# Mutating a minibinder against an Actinomycetes SCP2 domain-containing protein

Target sequence: MKYASQEWLSRQTALQQTFAVRPGATARVQYRLTNAPGGGEIRYYADVRDGRAVEQQLGDDPAADGTMTASFGDSVAILRGELPPTTAFMEGRIKLAGDVAKLGKLMPLTQTAEYKRHLTQLCEETDFS

Starting binder sequence: PSEEEIKEALEALAQAYQVEAGSDITAEDVRKLIDSFDLSEEEKKLVLVKLLKEAKKGDYKAMKEAVEVIFGMSSEEILEKIKELN

In silico complex, binder last:
């Protein structure tokens, strides 16, 4: 699957339905991946409910609670487990805007062993070319 | 960061929360807050470097946001945690 394609987003969504319920890890998130191949950016949004993305779509969500911006390259490094999301945020490689507190509720999810195993599985199915 | 830079960052964070809370919050209160999380020493250094960078810009909103994002807590939860630690 091509990284950040609609097929990729749908696969990630399906895989996340096996996650443990995490009450309060709930937000509508707009994603922006800058410096994508071809020089533009990839935009998609996720409806995250209690630690699971229940829907993800390419495009913009005008009802998003906030926006997460990172470079395409850094997003690949995060997916490959080479750049921890907390480190990326502290170093300014992830930028949050809007209802930042609500988006921050999702950060503890990224630190779980379940989430890290999910990234490994998804990465094995991903075409980064 | 130096001990003086760490103290500067903690004082600025305390001031940012004191404005919101309307009550005294000290550098020691926020140090206890940071220490209450299960962070490695390397992780604590990264947090303190981030806080110092934003404090030098005078961006108290960004300082509070950094703490809230890293720990997954709202401003209200952070203030309640500070009260619990005292």
């Amino acid at each position: 699957m091509k990284y950040a394609s609609q097929e990729w987003l749908s696969r990630q969504t399906a895989l996340q339905q096996t996650f443990a319920v995490r009450p309060g890890a709930t937000a509508r998130v707009q994603y922006r991946l800058t410096n994508a191949p071809g020089g533009g950016e990839i935009r998609y949004y996720a409806d995250v409910r209690d630690g699971r993305a229940v829907e993800q779509q390419l495009g913009d969500d005008p009802a998003a609670d906030g926006t997460m911006t990172a470079s395409f390259g850094d997003s690949v490094a995060i997916l490959r487990g080479e750049l921890p999301p907390t480190t990326a945020f502290m170093e300014g490689r992830i930028k949050l805007a809007g209802d930042v507190a609500k988006l921050g509720k999702l950060m503890p999810l990224t630190q779980t062993a379940e989430y890290k195993r999910h990234l490994t599985q998804l990465c094995e199915e991903t075409d980064f070319s | 960061p130096s001990e003086e830079e760490i103290k500067e960052a903690l004082e600025a964070l305390a001031q940012a929360y004191q404005v919101e809370a309307g009550s005294d919050i000290t550098a020691e209160d926020v140090r206890k807050l940071i220490d209450s999380f299960d962070l490695s020493e390397e992780e604590k250094k990264l947090v303190l470097v981030k806080l110092l960078k934003e404090a030098k810009k005078g961006d108290y909103k960004a300082m509070k946001e950094a703490v809230e994002v890293i720990f997954g807590m709202s401003s209200e939860e952070i203030l309640e945690k500070i009260k619990e630690l005292n």

The target is an SCP2 domain-containing protein from Actinomycetes, possibly a single domain of it. The site is mostly helical: one stretch holds Thr86, Thr87, Phe89, Met90 and Glu91, another holds Val100, Ala101, Gly104, Lys105, Met107 and Pro108, and a strand contributes Leu96.

In the starting 86-residue minibinder, helix 4 places Val69 against target Phe89, Leu96 and Gly104, Ile70 against Phe89 and Met90, and Glu65 against Val100. Binder Lys50, on helix 3, also rests on Met90. Target Lys105 forms a hydrogen bond with the backbone of binder Gly72 and a salt bridge with binder Glu77.

All structures and outcomes here are computed by a model, and none has been confirmed by experiment. Each trial mutates the reference, meaning the best design so far.

## 1. M73E

M73E leaves predicted affinity about where it was. In this binder loop, methionine and glutamate alike only graze target Lys105. The new negative charge gains no steady salt bridge with the lysine, and the starting design remains the reference.

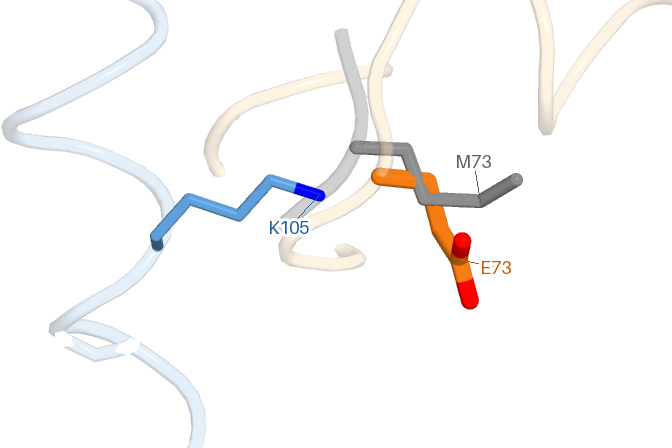
M73E near target Lys105, with the old side chain in gray, the new one in orange and the target in blue. In every panel, a dashed line is a polar contact in that particular model; a bond that most other predictions lack is treated as absent in the text.

## 2. E68R, I70E and E77M

Together, E68R, I70E and E77M make the design far less likely to bind, by the model. The variant cannot be placed reliably on the target. Binder Glu68 has no lasting contact to lose, but I70E puts a charge where isoleucine meets target Phe89 and Met90, and E77M removes the helix 5 partner of target Lys105. Either could be costly, and the set is dropped.

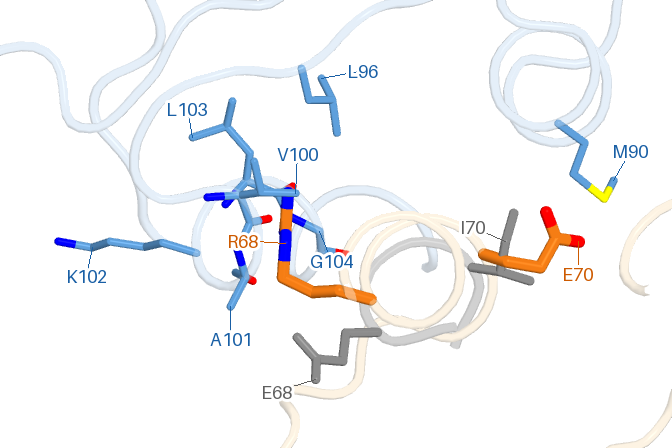
I70E and E68R overlaid on the reference pose, with target residues including Met90, Leu96 and Ala101.

## 3. E65Y, V69Q and G72Y

E65Y, V69Q and G72Y are predicted to weaken binding greatly. They put a ring beside target Val100, a polar amide against Phe89 and Leu96, and a bulky side chain in the binder loop that bonds to target Lys105. No dependable complex emerges to show which matters most, and none is kept.

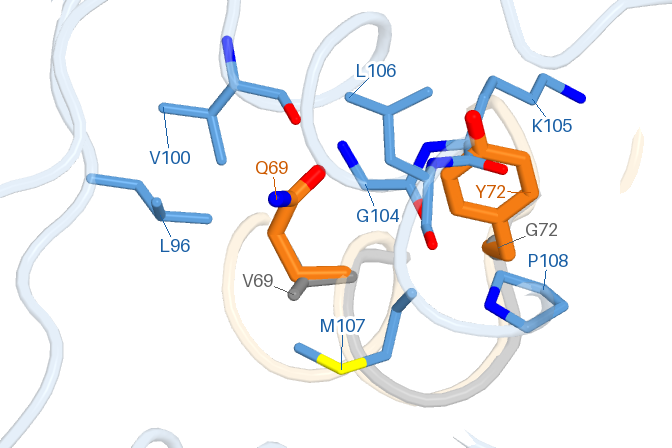
G72Y and V69Q overlaid on the reference pose, with target residues including Leu96, Gly104 and Lys105.

## 4. L46I, E68K and F71V

L46I, E68K and F71V bring a large predicted loss and are discarded. In the reference, binder Leu46 only brushes target Thr87, Met90 and Glu91, binder Phe71 skims Pro108, and Glu68 has no steady partner. Such light contacts do not explain why the variant's placement becomes uncertain.

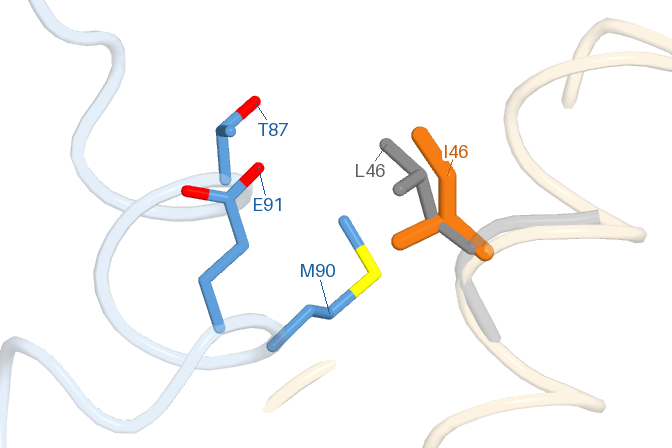
L46I overlaid on the reference pose, beside target Thr87, Met90 and Glu91.

## 5. G72Y

With G72Y alone, predicted affinity is lower. The binder's loop glycine hydrogen-bonds through its backbone to target Lys105, whereas the tyrosine variant has no well-defined binding position. Glycine allows backbone angles that other residues disfavor, so tyrosine may distort the loop or simply crowd it. Gly72 stays.

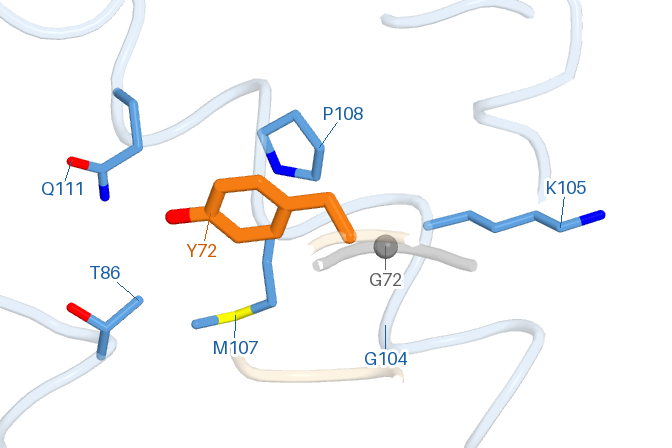
G72Y with target residues including Gly104, Lys105 and Pro108.

## 6. V69E

The single mutation V69E is predicted to weaken binding sharply. Binder Val69 nestles against target Phe89, Leu96 and Gly104, and with glutamate there the model finds no convincing arrangement. Burying a carboxylate on this nonpolar surface would strip away its water with no opposite charge to compensate, which probably accounts for the result. Valine is retained.

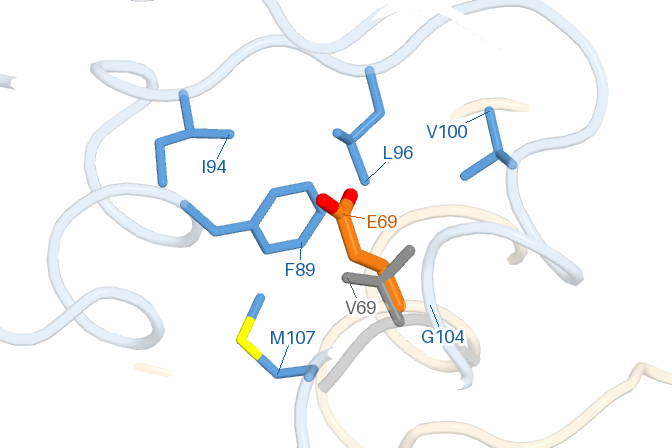
V69E overlaid on the reference pose, among target residues including Phe89, Leu96 and Gly104.

## 7. V47I, E65W and F71Y

Predicted affinity is much lower with V47I, E65W and F71Y. Binder Glu65 lies against target Val100 in the reference, while Val47 and Phe71 sit at the fringes of target Met90 and Pro108, respectively. Tryptophan may be too large for its spot, but the modelled complex is unreliable and the mutations are not separated. The reference stands.

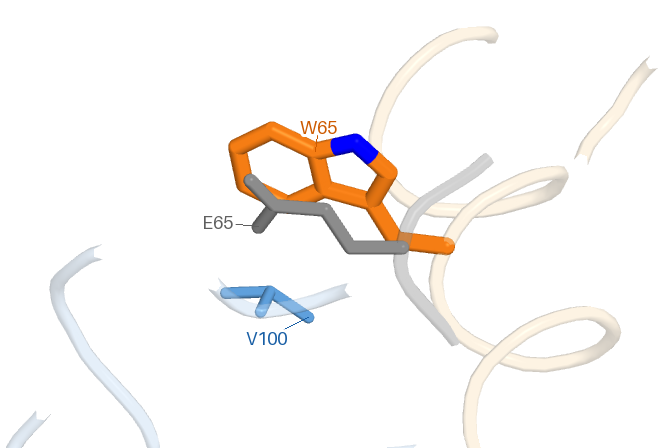
E65W beside target Val100.

## 8. E65F, A66I and G72Q

A design carrying E65F, A66I and G72Q is much less likely to bind, by the model, and is set aside. Helix 4 gains bulk next to target Val100 and where binder Ala66 just reaches target Phe89, and the loop again loses its glycine. Crowding is plausible, although the variant docks too uncertainly to show it.

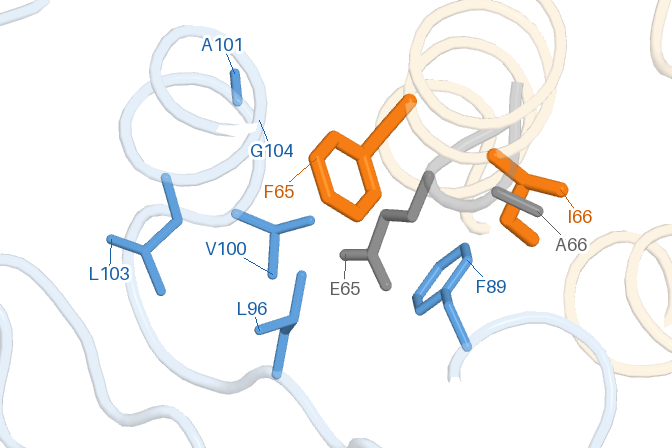
E65F and A66I with target residues including Phe89, Leu96 and Val100.

## 9. I70E

On its own, I70E gives a large predicted loss and is not kept. Binder Ile70 covers target Phe89 and Met90, and the glutamate variant settles into no trustworthy position. As at position 69, a charge seems ill suited to hydrophobic partners. This mutation could suffice to explain trial 2, though that does not show its companions to be harmless.

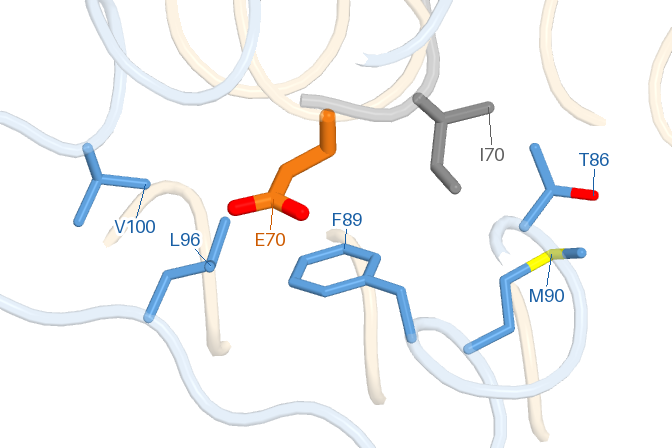
I70E overlaid on the reference pose, with target residues including Thr86, Phe89 and Met90.

## 10. A16F, L46Q and V69E

Combining A16F, L46Q and V69E lowers predicted affinity steeply, and the reference is unchanged. No clear binding mode remains, as with V69E alone. The trial therefore says little about binder Ala16, on helix 1 with no steady target contact, or about Leu46 at the edge of the site.

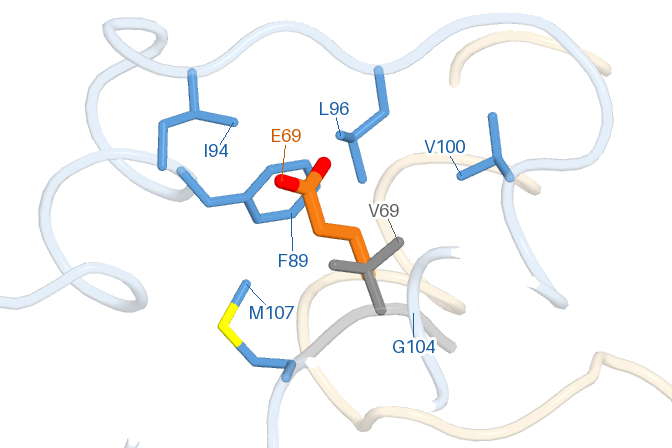
V69E superimposed on the reference pose, with target residues including Phe89, Ile94 and Leu96.

## 11. V47W, A66W and I70V

V47W, A66W and I70V produce another large predicted loss and are rejected. Tryptophans replace small binder residues that lightly touch target Met90 and Phe89, while the side chain at position 70 shrinks. The rings may hold the helices away from the target, but the uncertain placement leaves this a guess.

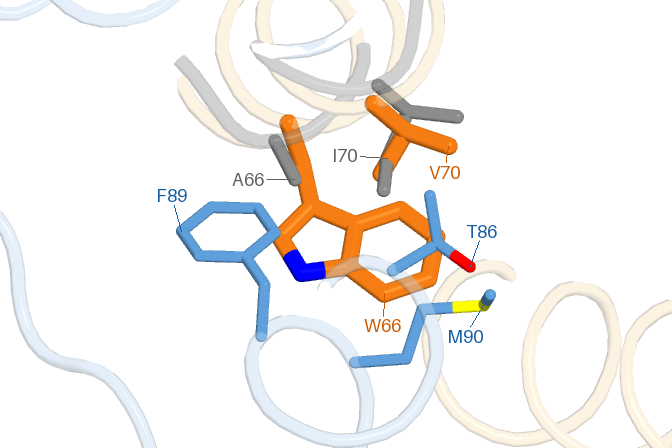
I70V and A66W with target Thr86, Phe89 and Met90.

## 12. F71W

F71W makes no appreciable difference to predicted binding. At the end of binder helix 4, either ring has only glancing contact with target Pro108. The larger aromatic appears to be tolerated without adding useful packing, so Phe71 stays.

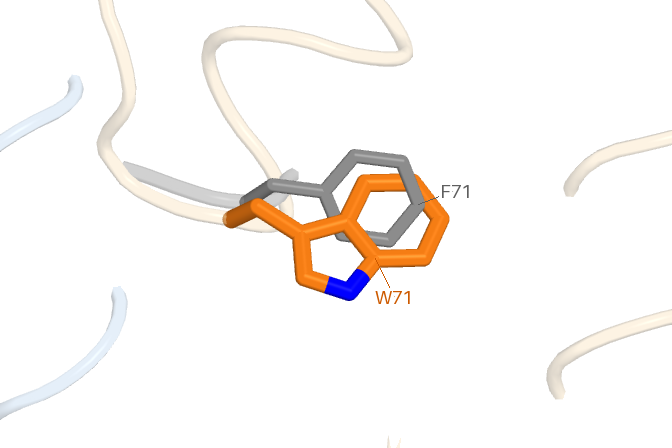
F71W, with no target residue near enough to be drawn.

## 13. I70M

I70M is predicted to strengthen binding, and the variant becomes the reference. Where isoleucine contacts target Phe89 and Met90, methionine contacts Thr86 and Met90. It keeps the position hydrophobic, and its longer, flexible chain probably helps it reach Thr86.

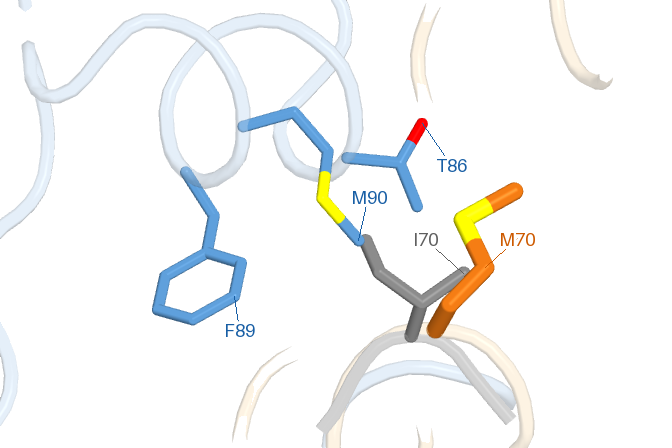
I70M with target Thr86, Phe89 and Met90.

## 14. M70V

M70V is a predicted loss against the new reference. Valine sits on target Phe89 and Met90, as isoleucine does, and gives up the contact with Thr86. It is nonpolar but likely too short to fill the space as well, so Met70 is carried forward.

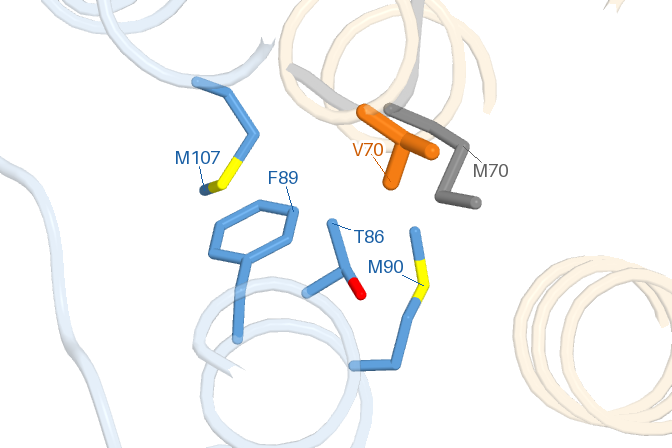
M70V with target Thr86, Phe89, Met90 and Met107.

## 15. L46E, K50L and E68D

With L46E, K50L and E68D, the design is far less likely to bind, by the model. All three binder positions touch the target in the current reference: Leu46 at Thr87 and Met90, Lys50 at Met90, and Glu68 at Ala101. The variant has no credible docking and is dropped. A carboxylate beside target Met90 is a reasonable suspect, but it is not tested alone at position 46.

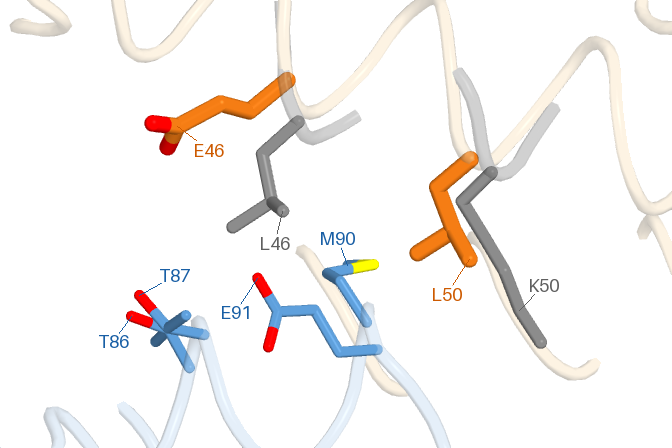
L46E and K50L overlaid on the reference pose, with target Thr86, Thr87, Met90 and Glu91.

## 16. V47L, K64R and A66S

V47L, K64R and A66S give a large predicted gain, and all three enter the reference. Their own contacts do not explain it. Binder Leu47 only grazes target Met90, like the valine before it, and position 64 still has no steady partner. Ser66 trades alanine's packing against Met90 for a light touch on target Phe89.

The new contacts arise elsewhere: binder Glu43 meets target Met90, and binder Lys50 and Met70 reach Phe89, while Leu46 leaves target Thr87. This suggests that helices 3 and 4 settle differently on the site, though no single mutation can be credited.

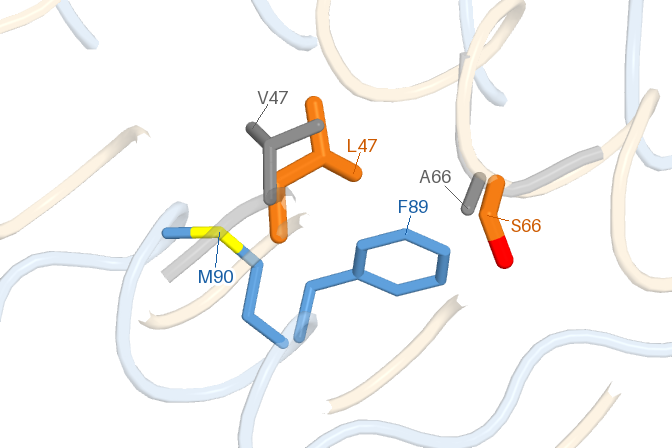
A66S and V47L with target Phe89 and Met90.

## 17. M70I

Reverting with M70I leaves predicted affinity essentially level, and Met70 stays. Both side chains now contact target Thr86, Phe89 and Met90. Methionine's advantage in trial 13 thus seems to depend on its surroundings, fading once isoleucine can also reach Thr86.

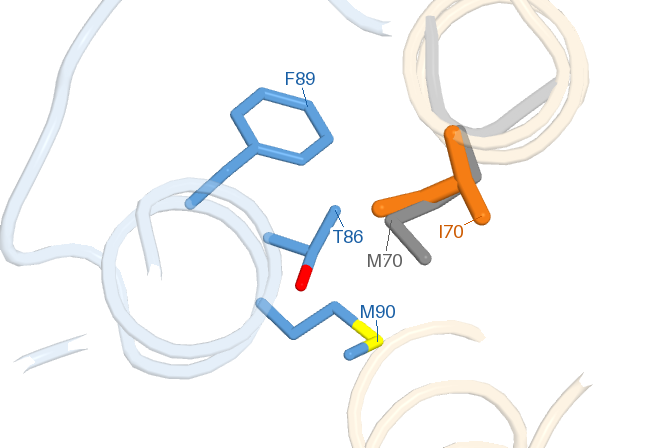
M70I with target Thr86, Phe89 and Met90.

## 18. L46V

L46V is predicted to weaken binding greatly and is not adopted. Both leucine and valine at this helix 3 position lie against target Met90, so the contacts alone do not explain the size of the loss. Valine is shorter, branches next to the backbone and favors helices less, which may loosen the fit.

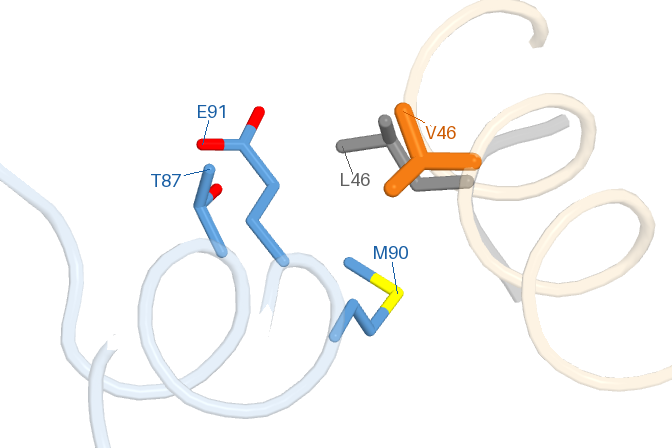
L46V with target Thr87, Met90 and Glu91.

## The final design and what the target favors

The best design overall comes from trial 16 and carries V47L, K64R, A66S and I70M. Its predicted affinity is far higher than that of the starting design, and its interface is modelled with confidence.

Final binder sequence: PSEEEIKEALEALAQAYQVEAGSDITAEDVRKLIDSFDLSEEEKKLLLVKLLKEAKKGDYKAMRESVEVMFGMSSEEILEKIKELN

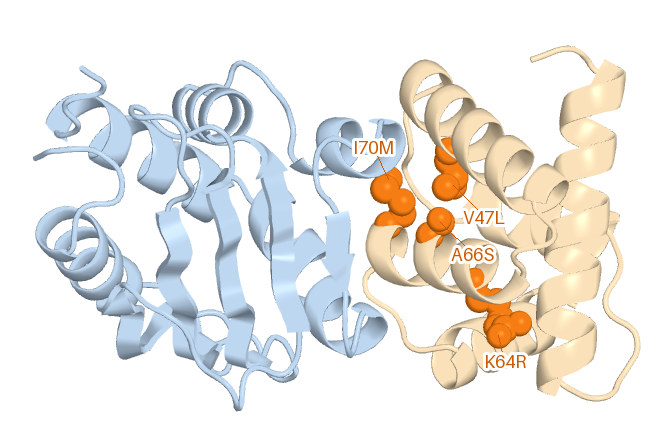
The final complex, with the target in pale blue, the binder in pale orange and side chains that differ from the start as orange spheres.

The predictions favor nonpolar cover for target Phe89, Met90 and Leu96. On the binder, that means valine at 69, methionine or isoleucine at 70, and leucine at 46, with Leu47, Arg64 and Ser66 kept as a set. Long, charged binder side chains complete the interface: Glu43 on Met90, Lys50 on Phe89 and Met90, Glu65 on Val100, and Glu77 in a salt bridge with Lys105. None of these is mutated alone, so its requirements are less certain.

Single mutations argue against glutamate at binder position 69 or 70, valine at 46 or 70, and tyrosine in place of Gly72. Aromatic rings at 65 and bulky residues at 66 also accompany large predicted losses, but only in combination with other mutations.